The target is a Roadblock/LAMTOR2 domain-containing protein from Methylocystaceae, or possibly one domain of it.

Target sequence: MPTAGKREPAMSRLDEMNKILRKMQSDSPGVEASALISEDGLMIASALTPDLDETRVAGMTATLLNLGTRAAVELARGEVKEVIIRGENGYAVMIDAGRGIMLLALANETSKLGLIFFDMHEAIRSLKKVL

Starting minibinder: DVKKLISVKVDNKKYLFFLLSDGTIEAEVGDEVTLLKNAEELKAYEEEVRKTATDPESFGIFLNVVRVLEAFFEEFERRQ

Folding the sequences together gives this model.
């Protein structure tokens, strides 16, 4: 497998990131939307539904994960692993994927959190292979 | 391997900088991918962005990012 050379422009890291999001959603029917967001609060890759504003989602995700990090320290919970919002229509799960990247998944209310976590961590493993 | 992703918006264009373990930087904007091998190529890249930037505030933020990217190149030069 030729994994050591420089990429062609058509095989950009962004293209690989988009492919990872699409695969996660395809393999995980309860996941309705997903995104990769920079720690700077900018959308990197998006598989969001058209009704969601990418700029607002990216900013909100970065803010929430940053606040969760500070809250975890203040409340002596240690380093934050994930932030979960459970609403009447389902879940928003935000995980620090490392290297300045965050993963967001939106899942319906019938989803099981354990499976959402498993699928998100599989996606993060795939992401680290293309980084 | 990518060591870190740094991003910045200039006007309404999103720039992604992948800082690579081999000491190079991959810059992505839209469909364009540019490999920056050293500080001289980074300076040329900065000048191309300057030619098209219209909002001085967002360009100023971009220049702060350029300083971080310069430091990345300088660190690898010192280790050589």
């Amino acid at each position: 497998m030729p994994t050591a050379g420089k990429r062609e422009p058509a095989m950009s890291r962004l293209d690989e990131m988009n492919k990872i999001l699409r695969k996660m959603q395809s393999d995980s029917p309860g996941v309705e939307a997903s995104a990769l967001i920079s720690e700077d609060g900018l959308m990197i890759a998006s598989a969001l539904t058209p009704d969601l504003d990418e700029t607002r989602v990216a900013g909100m995700t970065a803010t929430l994960l940053n606040l969760g990090t500070r809250a975890a320290v203040e409340l002596a919970r240690g380093e934050v692993k994930e932030v979960i919002i459970r609403g009447e229509n389902g879940y928003a799960v935000m995980i620090d994927a490392g290297r300045g990247i965050m993963l967001l998944a939106l899942a319906n209310e019938t989803s099981k959190l354990g499976l959402i976590f498993f699928d998100m961590h599989e996606a993060i493993r795939s992401l680290k292979k293309v980084l | 391997d990518v060591k870190k992703l740094i991003s910045v918006k200039v006007d309404n264009k999103k720039y992604l900088f992948f800082l690579l373990s081999d000491g190079t930087i991959e810059a992505e904007v839209g469909d364009e991918v540019t490999l920056l091998k050293n500080a001289e190529e980074l300076k040329a890249y900065e000048e191309e962005v300057r030619k098209t930037a219209t909002d001085p505030e967002s360009f100023g933020i971009f220049l702060n990012v350029v300083r971080v990217l310069e430091a990345f190149f300088e660190e690898f030069e010192r280790r050589q």

None of these binders has been made or tested, so every structure and binding effect here is a prediction.

## Step 1: K4E and L20F

The binder's Lys4, on its first strand, forms a salt bridge with the target's Glu39, while Leu20, on the second, grazes the target's Arg13. The predicted verdict on the pair is strongly detrimental. No reliable bound structure emerges. Glu4 would put like charges face to face, though Phe20 may share the blame. The starting design remains the current lead.

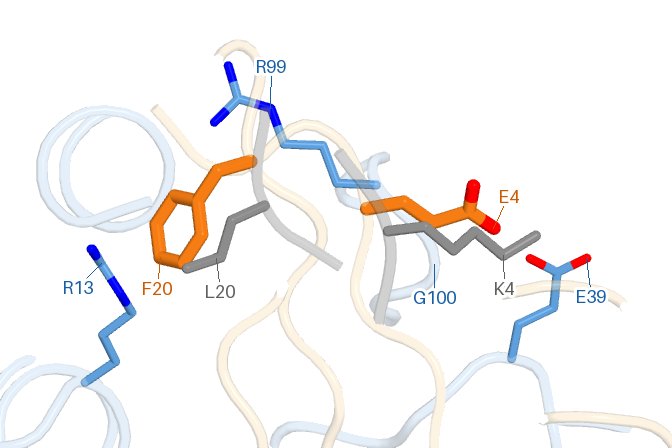
K4E and L20F near the target's Arg13 and Glu39, with old side chains in gray, new ones in orange and target residues in blue. Here and below, any dashes link polar atoms that lie close in one sampled model; the description keeps to bonds found in a majority of the models.

## Step 2: A27V

Ala27, on the binder's third strand, has no lasting contact with the target. For binding, A27V is predicted to be inconsequential. Valine doesn't engage the target either, and the mutation is dropped.

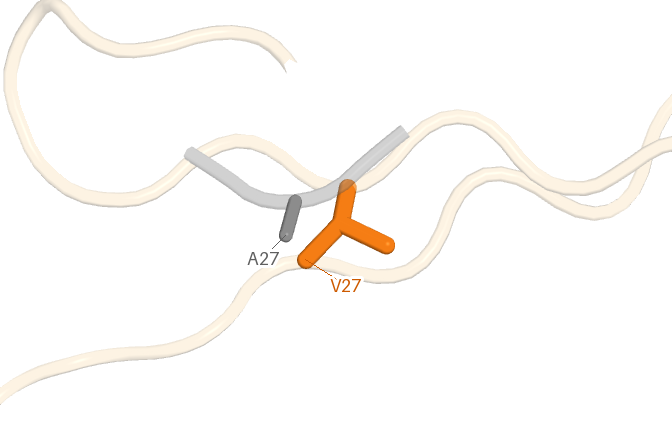
A27V, with no target residue near enough to draw.

## Step 3: V2T

The binder's Val2, in its opening loop, rests against the target's Arg13 and Leu131 and hydrogen-bonds through its backbone to Arg99. With V2T in place, predicted binding is about the same as for the current lead. Threonine loses Arg13, keeps the other contacts and adds a backbone hydrogen bond with Leu131. The trade seems even, and valine stays.

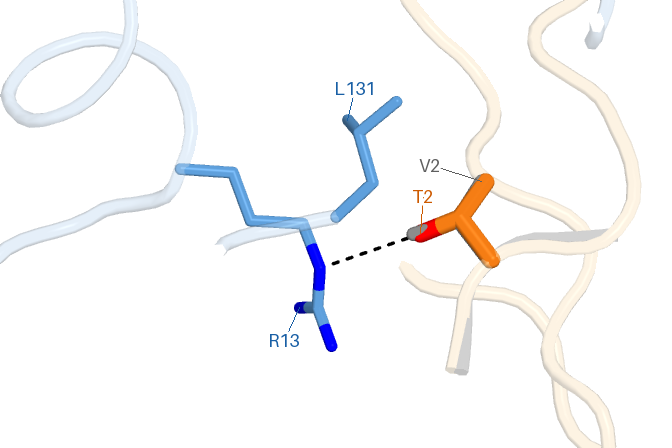
V2T beside the target's Arg13 and Leu131.

## Step 4: V2L and E32W

The same Val2 changes along with Glu32, a fourth-strand binder residue with no regular target partner. The modelled verdict is beneficial, and this becomes the current lead.

Leu2 makes the contacts threonine did. Trp32 lies against Ala4, Gly5 and Lys6 in the target's N-terminal tail, and the binder's Glu48 reaches the target's Met1. A broad ring suits such an exposed stretch of chain, but neither mutation is tested alone.

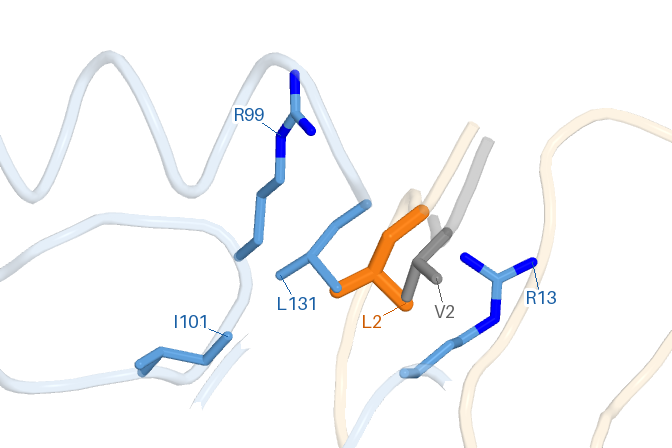
V2L among the target's Arg13, Arg99, Ile101 and Leu131.

## Step 5: K4N and W32H

These mutations replace the binder's Lys4, paired with the target's Glu39, and Trp32, which lies along the target's tail. Together they are predicted to harm binding. Asn4 trades the salt bridge for a hydrogen bond to the backbone of the target's Gly100, and the smaller His32 has no stable contact. Either loss could matter, and both mutations are discarded.

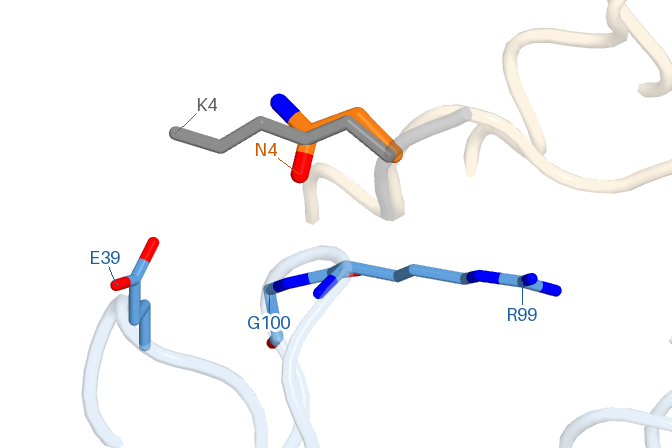
K4N near the target's Glu39, Arg99 and Gly100.

## Step 6: L2W

The binder's Leu2 touches the target's Leu131 and makes backbone hydrogen bonds with it and Arg99. With L2W in place, computed binding is weaker than for the current lead.

Tryptophan spreads over the target's Arg99, Ile101 and Leu131 and still bonds to Leu131's backbone. However, the bond to Arg99 goes, and the binder's Ser7 loses its packing against the target's Leu42. The ring may be too bulky for a spot that accepts valine, threonine and leucine. Leu2 stays.

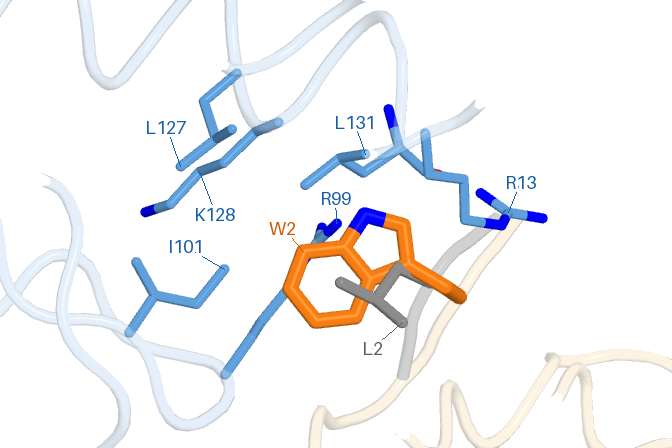
L2W with target residues including Arg99, Ile101 and Leu131.

## Step 7: L5Q

Leu5, on the binder's first strand, nestles against Ile44 and Ile101 on the target's strands and pairs its backbone with Arg99. The predicted verdict on L5Q is severely detrimental. The variant has no convincing docked position, probably because a polar amide is a poor partner for those greasy isoleucines. It is set aside.

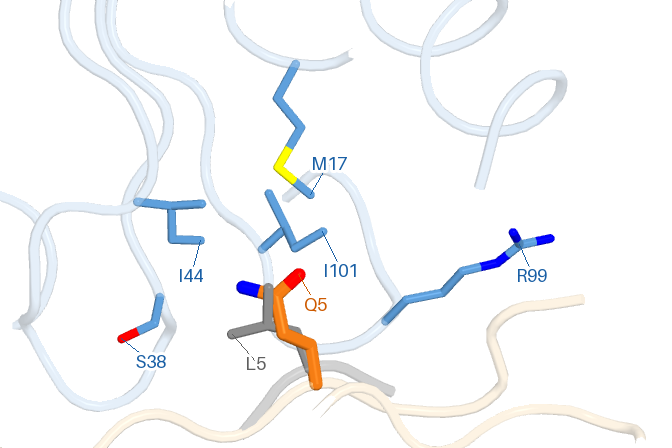
L5Q overlaid on the earlier design's pose, near the target's Ile44, Arg99 and Ile101.

## Step 8: K3I

Lys3, also on the binder's first strand, only brushes the target's Arg99. K3I is expected to make little difference to binding. Isoleucine is just as peripheral. Along the target's tail, the binder's Thr34 gains Gly5, while Trp32 loses Ala4 and Glu48 loses Met1. Lysine is retained.

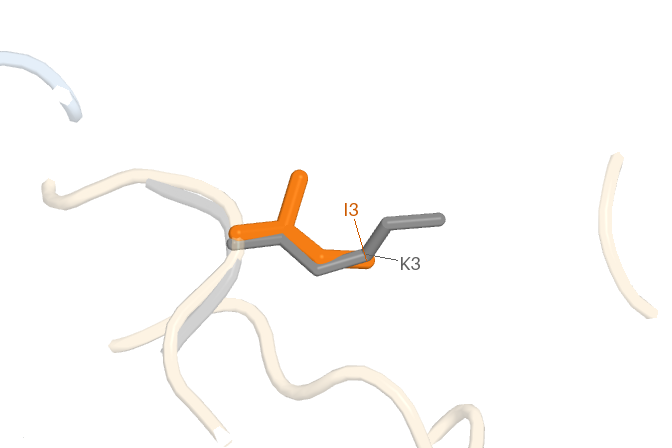
K3I, with no target residue within drawing range.

## Step 9: E41M

Glu41, in the binder's first helix, makes no consistent target contact. With E41M in place, predicted binding roughly matches the current lead's. Methionine just reaches the target's Pro2, apparently too lightly to help, and the binder's Lys14 stops packing against the target's Met43. The mutation isn't kept.

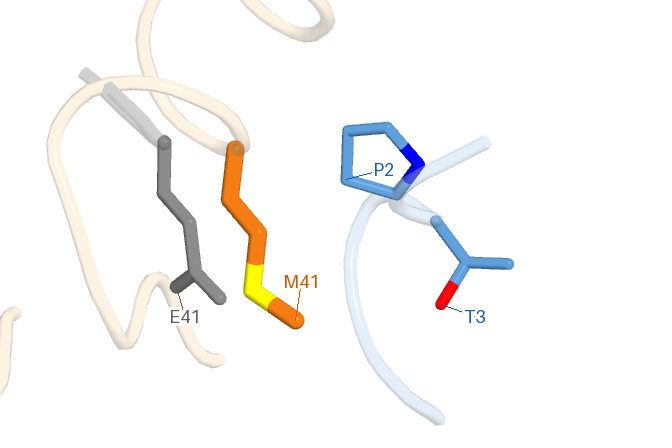
E41M near the target's Pro2 and Thr3.

## Step 10: D1S and V33I

The binder's Asp1 skims the target's Leu131. Val33, on the binder's fourth strand, pairs its backbone with the target's Gly5 and leans on Arg7. The computed verdict is beneficial, and both mutations join the current lead.

The contacts don't explain why. Ser1 still only skims Leu131, and Ile33 loses the backbone bond, lightly touching the target's Gly5, Arg7 and Glu8. The binder's Trp32 and Glu48 also let go of the target's Ala4 and Met1, respectively.

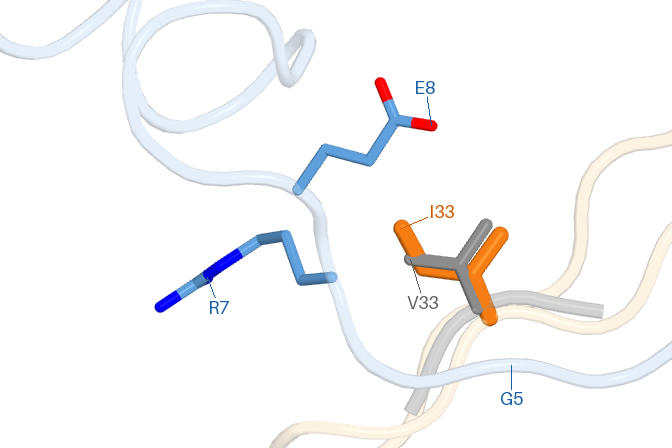
V33I beside the target's Gly5, Arg7 and Glu8.

## Step 11: L5G

This mutation removes the binder's Leu5 side chain, which sits against the target's Ile44 and Ile101. L5G is predicted to be very harmful to binding, and no dependable complex appears. Glycine would leave the isoleucines uncovered and may loosen the strand that pairs with the target's Arg99. Leucine stays.

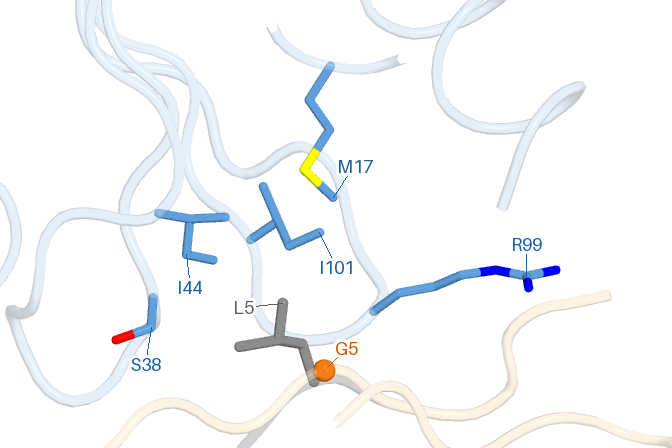
L5G with target residues including Ile44, Arg99 and Ile101.

## Step 12: K4L and L35M

The binder's Lys4 bridges to the target's Glu39, and Leu35, on the fourth strand, has a glancing contact with the target's Thr3. With both replaced, modelled binding is far weaker than for the current lead. The binder cannot be placed with confidence. Leucine has no charge to offer Glu39, a plausible cause, though Met35's share is unknown. Neither is adopted.

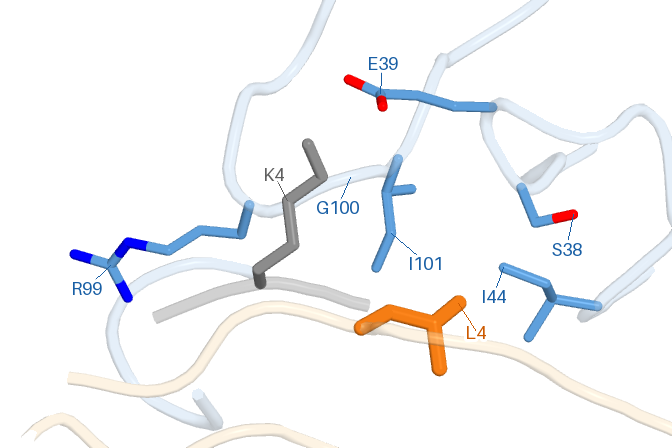
K4L with target residues including Glu39, Arg99 and Gly100.

## Step 13: E28M

Glu28, on the binder's third strand, sits at the fringe of the target's helical Arg13 and Leu14. The predicted verdict on E28M is beneficial, making this the current lead.

Methionine settles against the target's Ala10, Arg13 and Leu14. Its flexible, nonpolar chain probably suits alanine, leucine and the arginine's hydrocarbon stem better than a carboxylate does. Elsewhere, the binder's Leu16 meets the target's Ile44, Asp31 pairs backbones with Ala10, and Trp32 reaches Glu8, while Leu20 leaves Arg13.

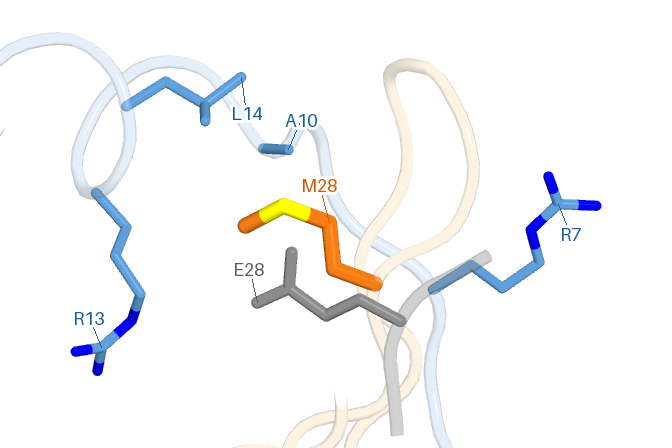
E28M among the target's Arg7, Ala10, Arg13 and Leu14.

## Step 14: L5E and S7A

The binder's Leu5 covers the target's Ile44 and Ile101, while Ser7, on the same strand, hydrogen-bonds to the target's Ser38 and Asp40 and touches Leu42. For binding, the pair is predicted to be highly damaging, and it yields no trustworthy pose. Glutamate would bring charge onto a hydrophobic patch, and alanine lacks serine's hydroxyl. The effects can't be separated, and both mutations are dropped.

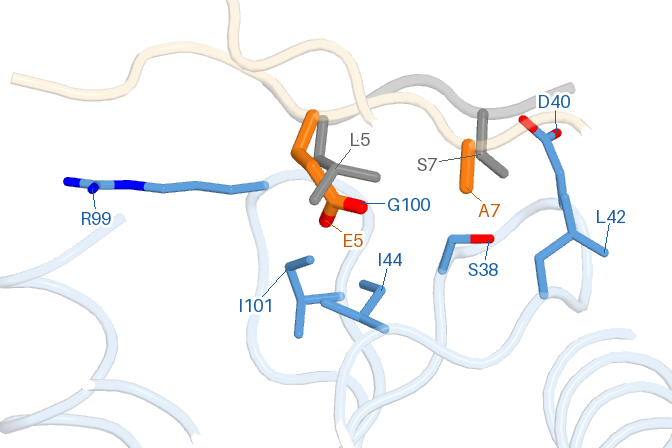
L5E and S7A with target residues including Ser38, Asp40, Ile44 and Ile101.

## Step 15: L5K

Here lysine replaces the binder's Leu5 against the target's Ile44 and Ile101. With L5K in place, expected binding is much weaker than for the current lead, which stands. The bound arrangement is uncertain. Lysine's long hydrocarbon stem probably can't make up for bringing a charged tip to this patch.

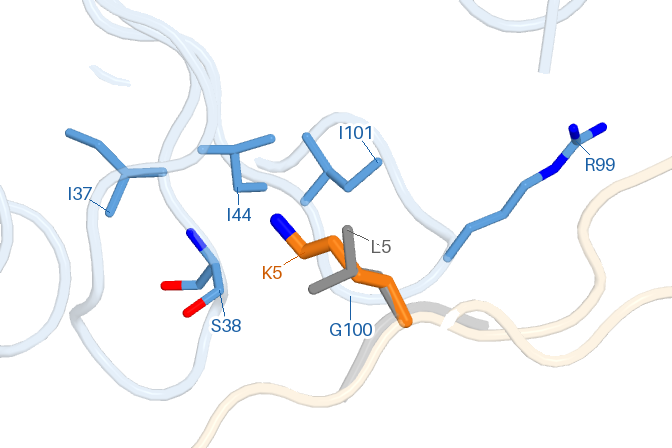
L5K superimposed on the earlier design's pose, near the target's Ser38, Ile44 and Ile101.

## Step 16: F18L and D31I

Phe18, on the binder's second strand, lies against the target's Arg13, and the binder's loop residue Asp31 pairs backbones with the target's Ala10. The modelled verdict on this variant is detrimental.

Both contacts survive, and Ile31 adds the target's Met11. However, the binder's Leu16 loses the target's Ile44, and its Ala44 loses the target's Thr3. A subtle shift in fit may be responsible, though which mutation would cause it is unclear. Neither is kept.

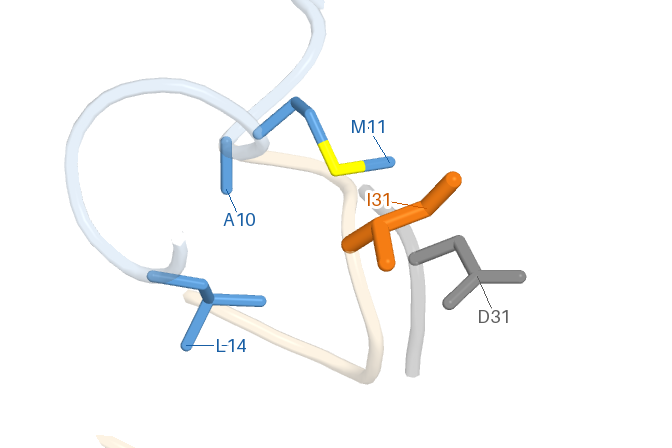
D31I near the target's Ala10, Met11 and Leu14.

## Step 17: K4L and I33V

In the current lead, Lys4 bridges to the target's Glu39 and touches Gly100, while the binder's Ile33 pairs backbones with the target's Glu8 and contacts Ala10. Changing both is predicted to harm binding greatly.

Val33 preserves isoleucine's contacts, but Leu4 gives up lysine's and rests on the target's Arg99. The binder's Leu16 and Ala44 lose the same partners as in step 16. The missing salt bridge is the likelier cause, though it isn't isolated. The variant is discarded.

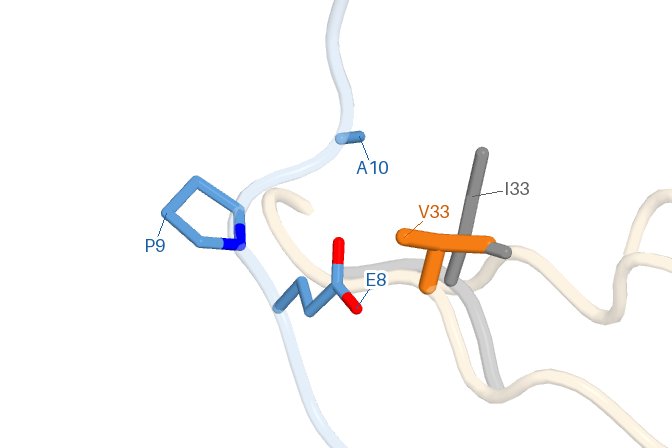
I33V beside the target's Glu8, Pro9 and Ala10.

## Step 18: L5Q

Glutamine is tried again at the binder's Leu5, which still sits on the target's Ile44 and Ile101 and bonds to Arg99's backbone. With L5Q in place, predicted binding is far weaker than for the current lead.

This time Gln5 keeps leucine's contacts and adds a hydrogen bond to the target's Ser38, and the binder's Leu35 gains the target's Glu8. But the binder's Ser7 loses a hydrogen bond to the target's Asp40, and Lys4 loses Gly100. The new bond probably doesn't repay the cost of burying an amide, so leucine stays.

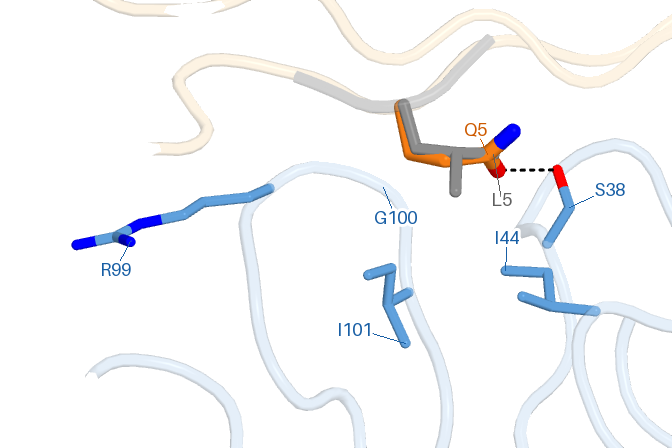
L5Q among the target's Ser38, Ile44, Arg99, Gly100 and Ile101.

## What the target wants

The best design comes from step 13 and carries D1S, V2L, E28M, E32W and V33I. It is predicted to bind far better than the start, with a confidently modelled interface.

Final minibinder: SLKKLISVKVDNKKYLFFLLSDGTIEAMVGDWITLLKNAEELKAYEEEVRKTATDPESFGIFLNVVRVLEAFFEEFERRQ

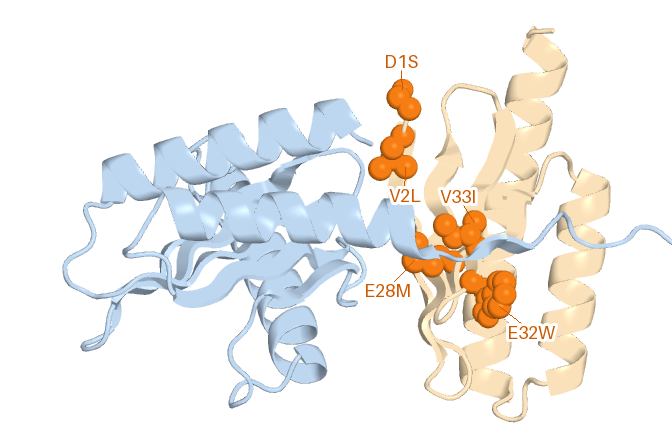
The final complex, with the target in pale blue, the binder in pale orange and side chains changed from the start as orange spheres.

The predictions most clearly favor leucine at binder position 5, against the target's Ile44 and Ile101, over the polar and charged residues tried, or glycine. They also favor Lys4 facing the target's Glu39 and Ser7's hydroxyl by Ser38 and Asp40, although those positions changed only alongside others. Position 2 appears to need a modest side chain that preserves the backbone bond to the target's Arg99.

Around the target's Arg13, they favor nonpolar methionine at binder position 28, accompanied by Phe18's packing and Glu26's salt bridge. Along the target's N-terminal stretch, the favored design has a broad ring at position 32 and backbone pairing through Asp31, Ile33 and Leu35.

The predictions argue against polarity or a gap at position 5, losing the positive charge at 4, and tryptophan's bulk at 2. They show no benefit from the hydrophobic swaps at 3, 27 and 41, which scarcely reach the target, if at all.